The target was a HIT domain-containing protein from Mycobacteriaceae, with this sequence: MTHVWGQAGENVGGGLIRTEQRLTGCSTCGFTLWTPVAALSVSQAGLYDDARFPGRLIVSLNEHVEHFDQADPHLLASFMSDLQEASLVLRKMANVERVNIAMLGNKEPHLHAHVIPRRVEDDNYGLSPWENAAPHSRLTSADQTIFVDLLKHGFAEVGRSTQAITS

The starting minibinder had this sequence: PPRLSEEALLALLAEYRERRAAAGDGDRGQLSQEFVKILVQLGKVRRRAARRRDRRTGRPRRR

Predicted complex (target, then binder):
């Protein structure tokens, strides 16, 4: 099975993600990003719709690997570099003081990380993202569009800088 | 610094959306960053308002 799943997204920044031009989902387990914003070296980044932490990302490994300890060390090094890039993109976003990175996988057995922007204005800033968290809430469609555009631009900018140096 | 009301912050968000839509690529990034600042401030104001409503309704959590 080599198909992309979860193809539908909102029309954000004029770039509606469809099957013919979107990022590929996992052919083994079907894991795919709901709102993709970038293809990275070995992973894909997508906006996770969480208004508690505006700009929150999921970064999903392209290859199907279930557990962190099962990743080839070379592949893992590239994945860590992708997470570093995603962290930099969020650190350039307004009011972001810290970036938290977590790999869980309890529900989705496909290696991915949550990359979460933390702002001192958050009620639970001094705690992990899940301690004393406000109830989950979503961005409006209009606000999601702005974040998608901002994120796409940020990844493109960082990618150009990296390519100019090494490639 | 003066705190803006929810209504004032919503008006600013609408203004920045309009300016952003009309802006060229070079200006859109900065306008988007300002939009995010206002959105974060709005979230703060809304959470404060929700806490005031909760205190007013006197939810007894203990006996």
């Amino acid at each position: 099975m080599t198909h992309v799943w979860g193809q539908a997204g909102e029309n954000v920044g004029g770039g509606l993600i469809r099957t013919e031009q979107r990022l590929t989902g996992c052919s083994t387990c079907g894991f795919t990003l709901w709102t993709p914003v970038a293809a990275l070296s070995v992973s894909q980044a997508g906006l996770y719709d969480d208004a508690r932490f505006p700009g929150r990302l999921i970064v999903s490994l392209n290859e199907h690997v279930e557990h962190f300890d099962q990743a080839d060390p070379h592949l893992l090094a590239s994945f860590m570099s992708d997470l570093q890039e995603a962290s930099l993109v969020l650190r350039k976003m307004a009011n972001v003081e810290r970036v938290n990175i977590a790999m869980l996988g309890n529900k989705e057995p496909h290696l991915h990380a949550h990359v979460i922007p933390r702002r001192v204005e958050d009620d639970n800033y001094g705690l992990s993202p899940w301690e004393n968290a406000a109830p989950h809430s979503r961005l409006t469609s209009a606000d999601q569009t702005i974040f998608v555009d901002l994120l796409k631009h940020g990844f493109a900018e960082v990618g150009r800088s990296t390519q100019a140096i090494t490639s | 610094p003066p705190r803006l009301s929810e209504e004032a912050l919503l008006a600013l968000l609408a203004e920045y959306r309009e300016r952003r839509a009309a802006a060229g690529d070079g200006d859109r990034g900065q306008l988007s960053q300002e939009f995010v600042k206002i959105l974060v401030q709005l979230g703060k104001v809304r959470r404060r308002a929700a806490r005031r409503r909760d205190r007013r309704t006197g939810r007894p959590r203990r006996r």

Every structure and binding effect described here was computed, and none was measured.

We began with F35W, in the binder's second helix, and computed binding stayed about level. F35 had packed against D143 and I146 on a target helix. Tryptophan kept the aromatic character, but it could not be placed reliably, so we cannot say whether it made the same contacts. The starting design remained the incumbent, our best design so far.

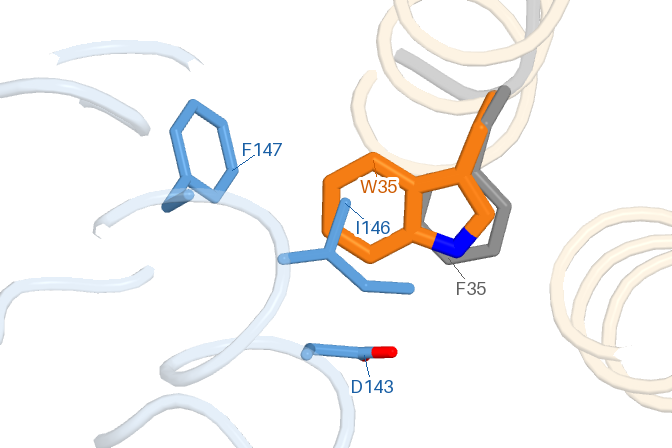
F35W is shown with the old side chain in gray, the new one in orange, and target residues D143, I146 and F147 in blue. In every panel, a dashed line is a polar contact in that particular model; some don't hold up in repeat predictions, and the text doesn't count them.

One residue along, V36W was predicted to be damaging. The valine had nestled against the target's A94 and F147, a nonpolar setting suited to a compact side chain. No dependable bound structure emerged with tryptophan, whose double ring was probably too large for that space.

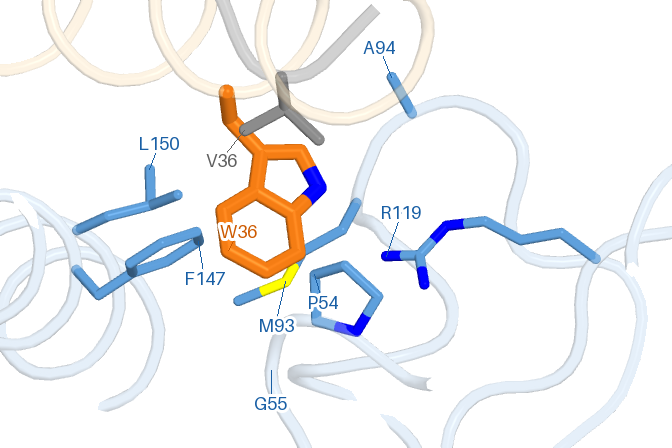
V36W is shown among target residues including M93, A94, F147 and L150.

With Q33H, also in the second helix, computed binding went down. Q33 had hydrogen-bonded to the target's backbone at K92 and A94. Histidine can form hydrogen bonds too, but its more rigid ring may not have met those backbone groups at a suitable angle. Its placement remained uncertain.

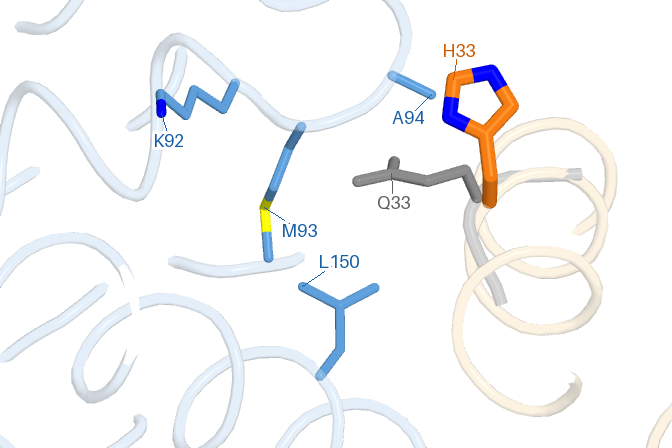
Q33H appears beside target residues K92, M93, A94 and L150.

The next design, S32H, was expected to be a weaker binder. This serine in the second helix had only grazed the target's I146 and L150, and the histidine version had no clear binding geometry. With so little contact to lose, the likelier problem was fitting a ring where a small side chain had been.

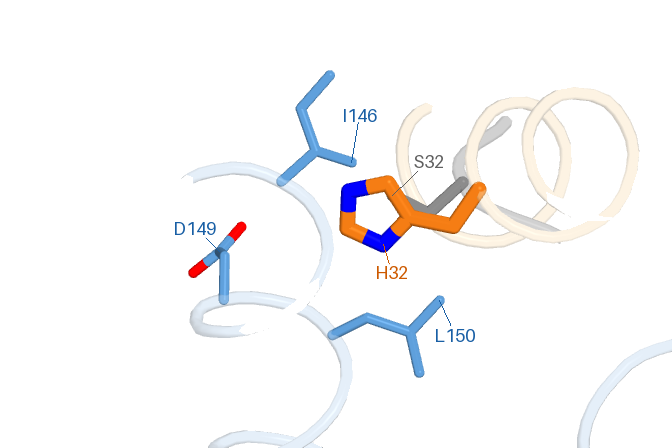
S32H is drawn with the target's I146, D149 and L150.

Back at binder position 36, V36R lowered computed binding. In place of the valine's packing on target A94 and F147, there was no arrangement we could trust. Arginine is long and charged, and burying it among nonpolar neighbors would presumably have been costly.

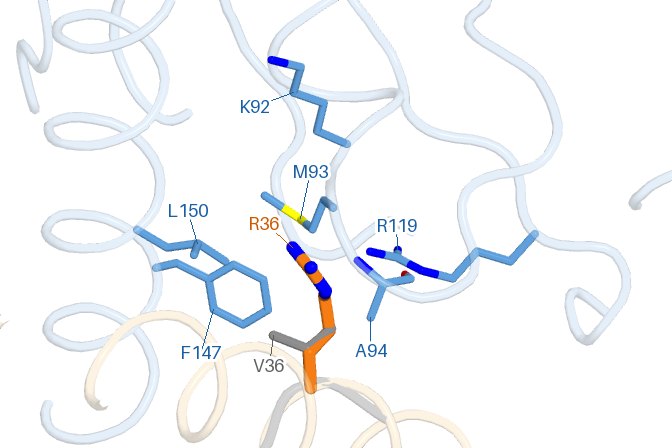
V36R is laid onto the earlier design's pose, near target residues including A94, R119 and F147.

Q33F was predicted to be damaging. A phenylalanine side chain cannot replace the hydrogen bonds that glutamine made to the target's backbone at K92 and A94. The variant's position was unresolved, but the outcome suggested that added nonpolar surface did not make up for those bonds.

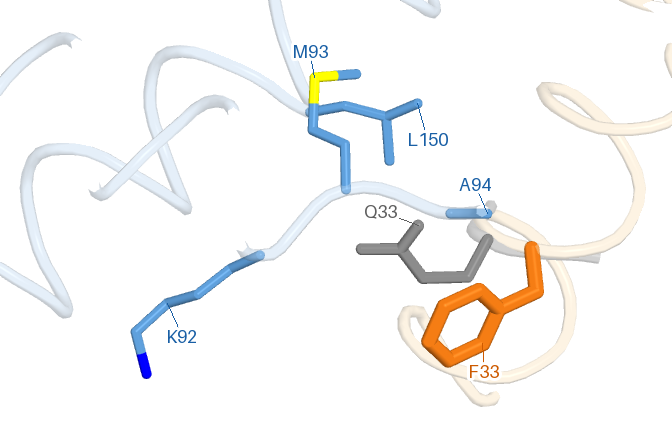
Q33F is shown with target residues K92, M93, A94 and L150.

Over in the binder's first helix, R17L sent computed binding down. R17 had formed a salt bridge with the target's D143, something an uncharged leucine cannot do. Losing that pairing was the simplest explanation, although no reliable structure was available to check it.

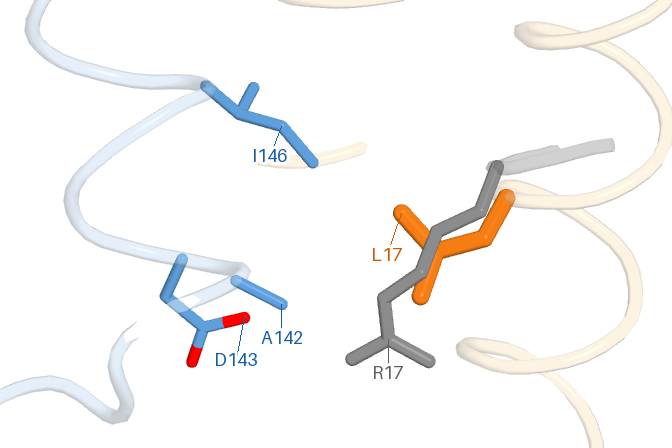
R17L appears alongside the target's A142, D143 and I146.

Then came S32Q, which was expected to give a weaker binder. Serine had lightly brushed target I146 and L150, whereas the glutamine design could not be positioned with any certainty. Since a flexible amide and a ring had both lost ground here, size seemed the likely common factor.

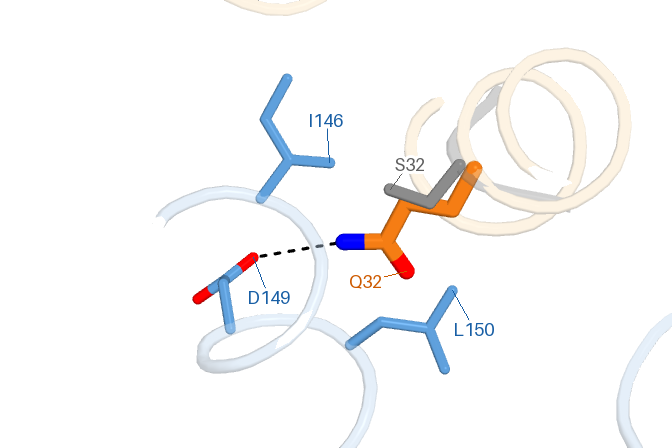
S32Q is shown near target residues I146, D149 and L150.

Farther along the second helix, K44V was predicted to be advantageous. The lysine had made no lasting contact with the target, while valine packed against E121 in a target loop. You might have expected lysine to suit a glutamate neighbor, but opposite charges do little unless they actually pair. A short side chain resting against the glutamate was apparently more useful. This design became the incumbent, and K44V was carried forward.

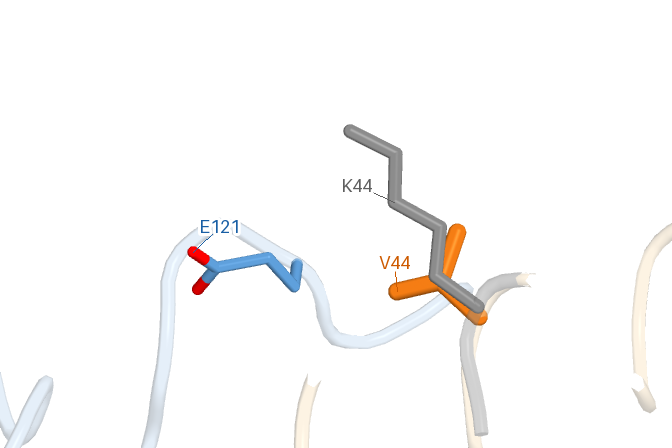
K44V is drawn with the target's E121.

On that new background, V36L brought computed binding down. The valine's contacts with target A94 and F147 gave way to an ill-defined complex. Notice how modest this substitution was: leucine is also nonpolar, but it has one more carbon and branches farther from the backbone. The site therefore seemed sensitive to shape as well as polarity.

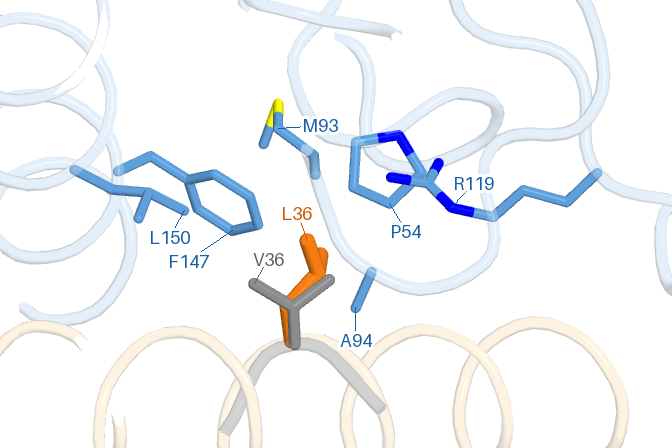
V36L appears among target residues including M93, A94, F147 and L150.

The design with G29E, in the second helix, was expected to be a stronger binder. Glycine had no persistent partner, but glutamate hydrogen-bonded to the target's H153 and packed against it. The binder's Q33 also gained packing on target L150. Together, these contacts appeared to outweigh the cost of placing a negative charge near the target's E157. The incumbent now carried both G29E and K44V.

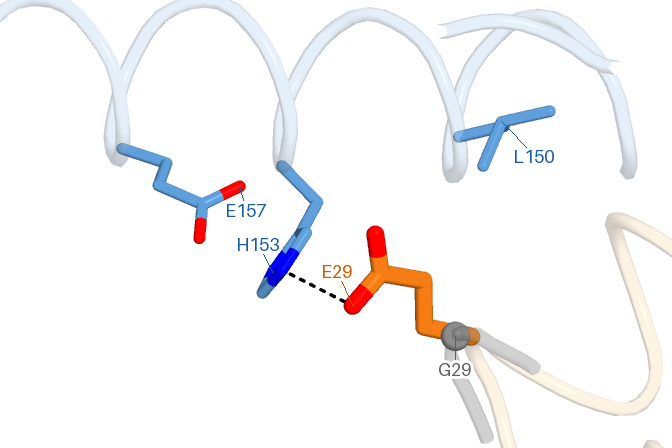
G29E is shown with target residues L150, H153 and E157.

Computed binding went down with Q33K. In the incumbent, Q33 packed on target M93 and L150 and hydrogen-bonded to the backbone of A94, whereas lysine only skimmed K92 and A94. The binder's E29 also lost its hold on target H153, although its F35 gained packing on target F147. With histidine, phenylalanine and lysine all disfavored, glutamine's particular reach and amide group seemed to matter.

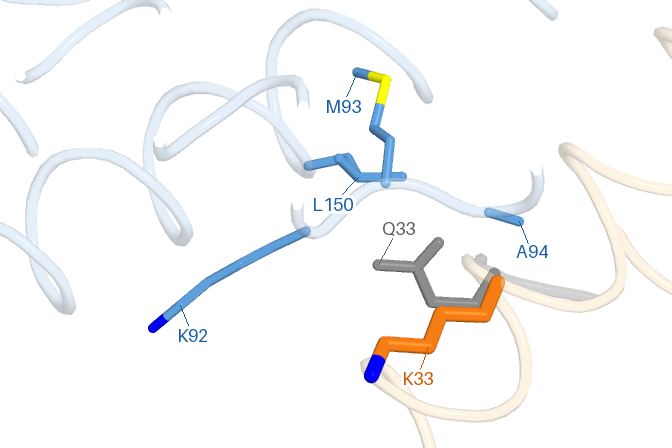
Q33K is drawn beside the target's K92, M93, A94 and L150.

R20E, in the first helix, was predicted to be damaging. The arginine had packed on target I146 and formed a salt bridge with D149. Glutamate kept only a glancing contact with I146. It probably suffered both from that poorer packing and from bringing a negative charge toward an acidic part of the target.

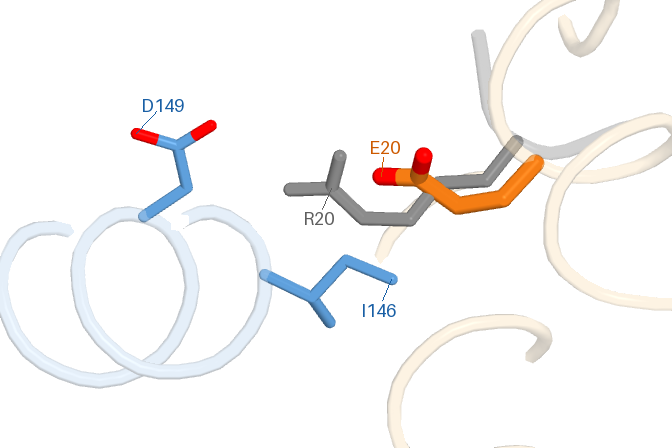
R20E appears with target residues I146 and D149.

At the same position, R20I made computed binding go up sharply. Isoleucine packed on target I146 and gave up the salt bridge to D149, so that bridge was evidently dispensable. Elsewhere, the binder's E29 lost its hydrogen bond to target H153, but it also no longer sat close to the like charge of E157. A better nonpolar match to I146 was a plausible reason for the gain, though the contacts did not fully explain its size. R20I joined G29E and K44V in the incumbent.

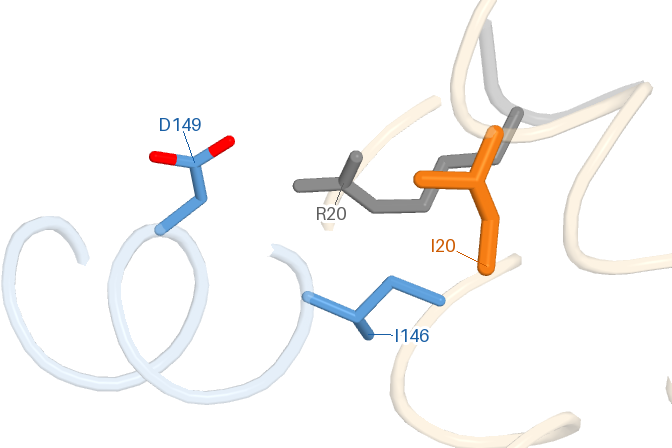
R20I is shown beside the target's I146 and D149.

Next, V40K in the second helix was expected to make a much weaker binder. V40 had packed against R119 and E121 in a target loop, and the lysine version yielded no convincing bound arrangement. Charged residues have hydrocarbon portions too, and valine may have fitted against those. A long, positive lysine could have crowded the loop or been repelled by R119.

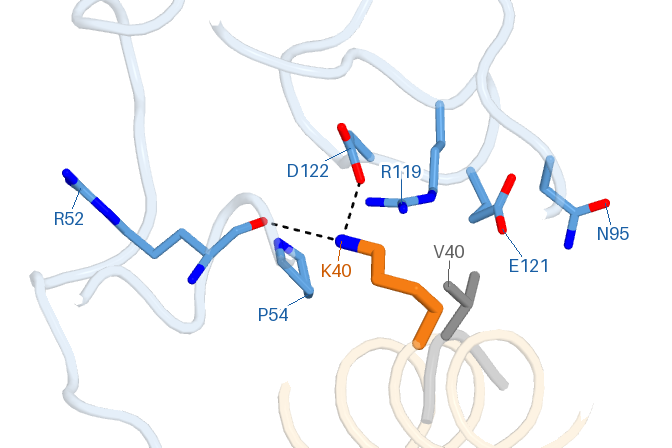
V40K is drawn among target residues including R52, R119, E121 and D122.

V36I was predicted to be tolerated, with essentially no change. Isoleucine preserved the packing on target A94 and F147 and reached M93 as well. Like valine, and unlike leucine, it branches right next to the backbone, which may be why it fitted. The added contact brought no clear benefit, so the incumbent kept V36.

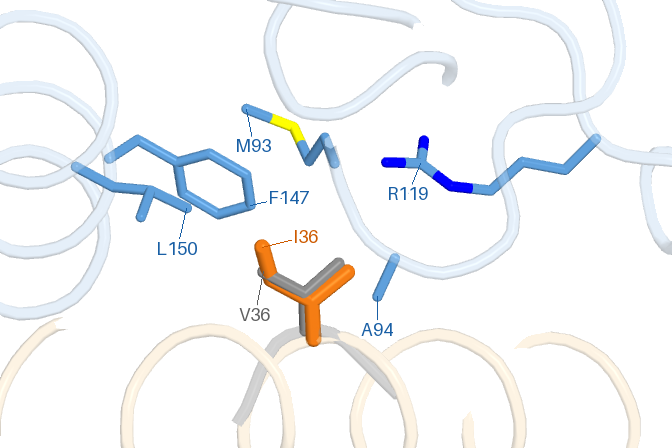
V36I appears with target residues including M93, A94 and F147.

At the binder's C-terminus, R63P left computed binding about where it was. This loop arginine had rested against the target's N132, while proline found no stable partner. That contact therefore seemed to contribute little, and the substitution was not kept.

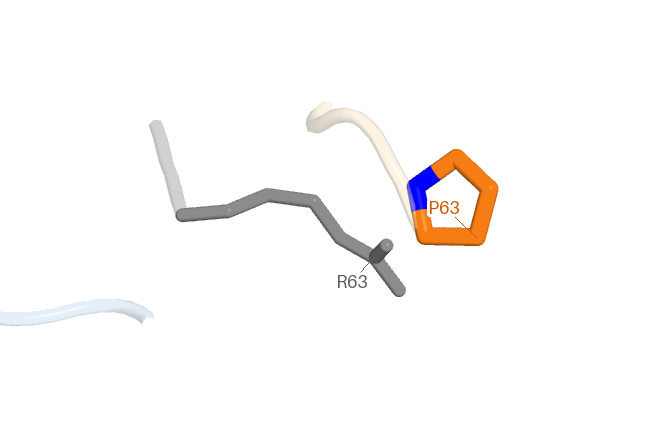
R63P is shown with the old binder laid onto the new pose and no target residue close enough to draw.

Returning to the first helix, R17I was predicted to be damaging. Isoleucine packed on target A142 and I146, but the salt bridge to D143 was gone. Compare position 20, where the same exchange of arginine for isoleucine had helped. At position 17, both leucine and isoleucine fell short, suggesting that the charge pair was worth more than nonpolar packing.

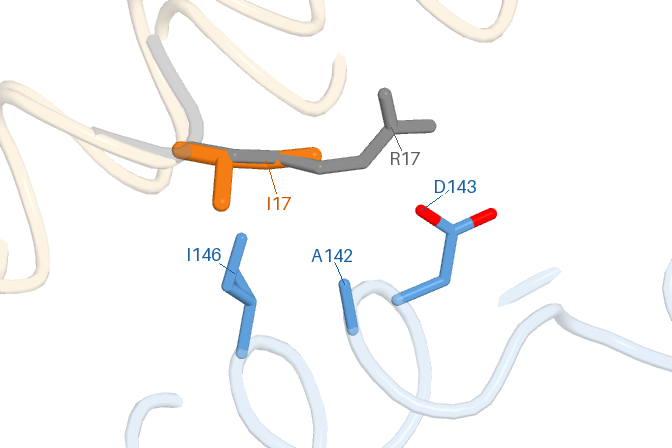
R17I is drawn with target residues A142, D143 and I146.

With V40R, computed binding went down steeply. Valine had lain against target R119 and E121, and the arginine design settled into no well-defined position. The result echoed lysine and suggested that long, positive side chains did not suit this loop, although it could not separate size from charge.

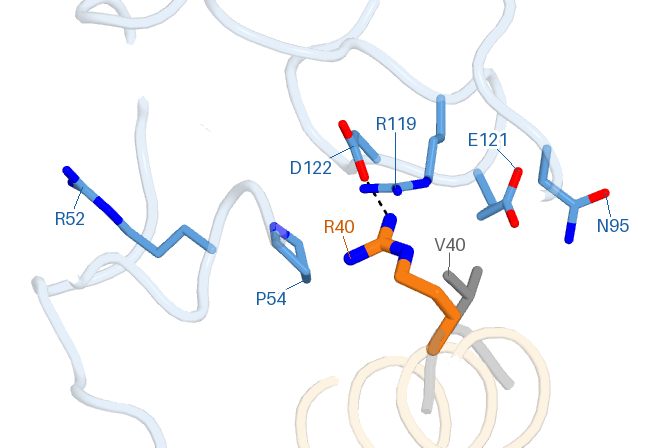
V40R is shown among target residues including R52, R119, E121 and D122.

The best design overall thus carried R20I, G29E and K44V. It was expected to be a far stronger binder than the starting design, and its interface was modelled with confidence.

Its sequence was: PPRLSEEALLALLAEYRERIAAAGDGDREQLSQEFVKILVQLGVVRRRAARRRDRRTGRPRRR

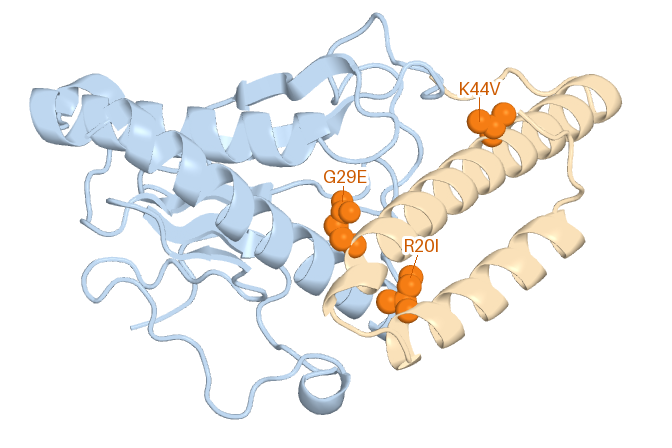
The whole final complex is shown with the target in pale blue, the binder in pale orange, and the side chains that differ from the start as orange spheres.

So what did this target want from a binder? Along the target helix running from D143 to H153, the predictions favored arginine at binder position 17 to pair with D143, and isoleucine at 20 to pack on I146. They also favored glutamate over glycine at 29, against H153, and a small serine at 32, beside L150. At position 35, phenylalanine packed on D143 and I146, and tryptophan was tolerated.

Around the target's K92 to A94, the predictions favored glutamine at binder position 33 for backbone hydrogen bonds, with valine or isoleucine at 36 against A94 and F147. Along the target loop from R119 to D123, they favored compact valines at 40 and 44. The binder's K37 and L39 added packing, and its R47 and R51 formed salt bridges with target D123, but these positions were never varied.

The choices to avoid, according to the predictions, were leucine or isoleucine at 17, glutamate at 20, larger side chains at 32, and histidine, phenylalanine or lysine at 33. Leucine, tryptophan and arginine were disfavored at 36, and the heaviest predicted penalties came from long, positive side chains at 40.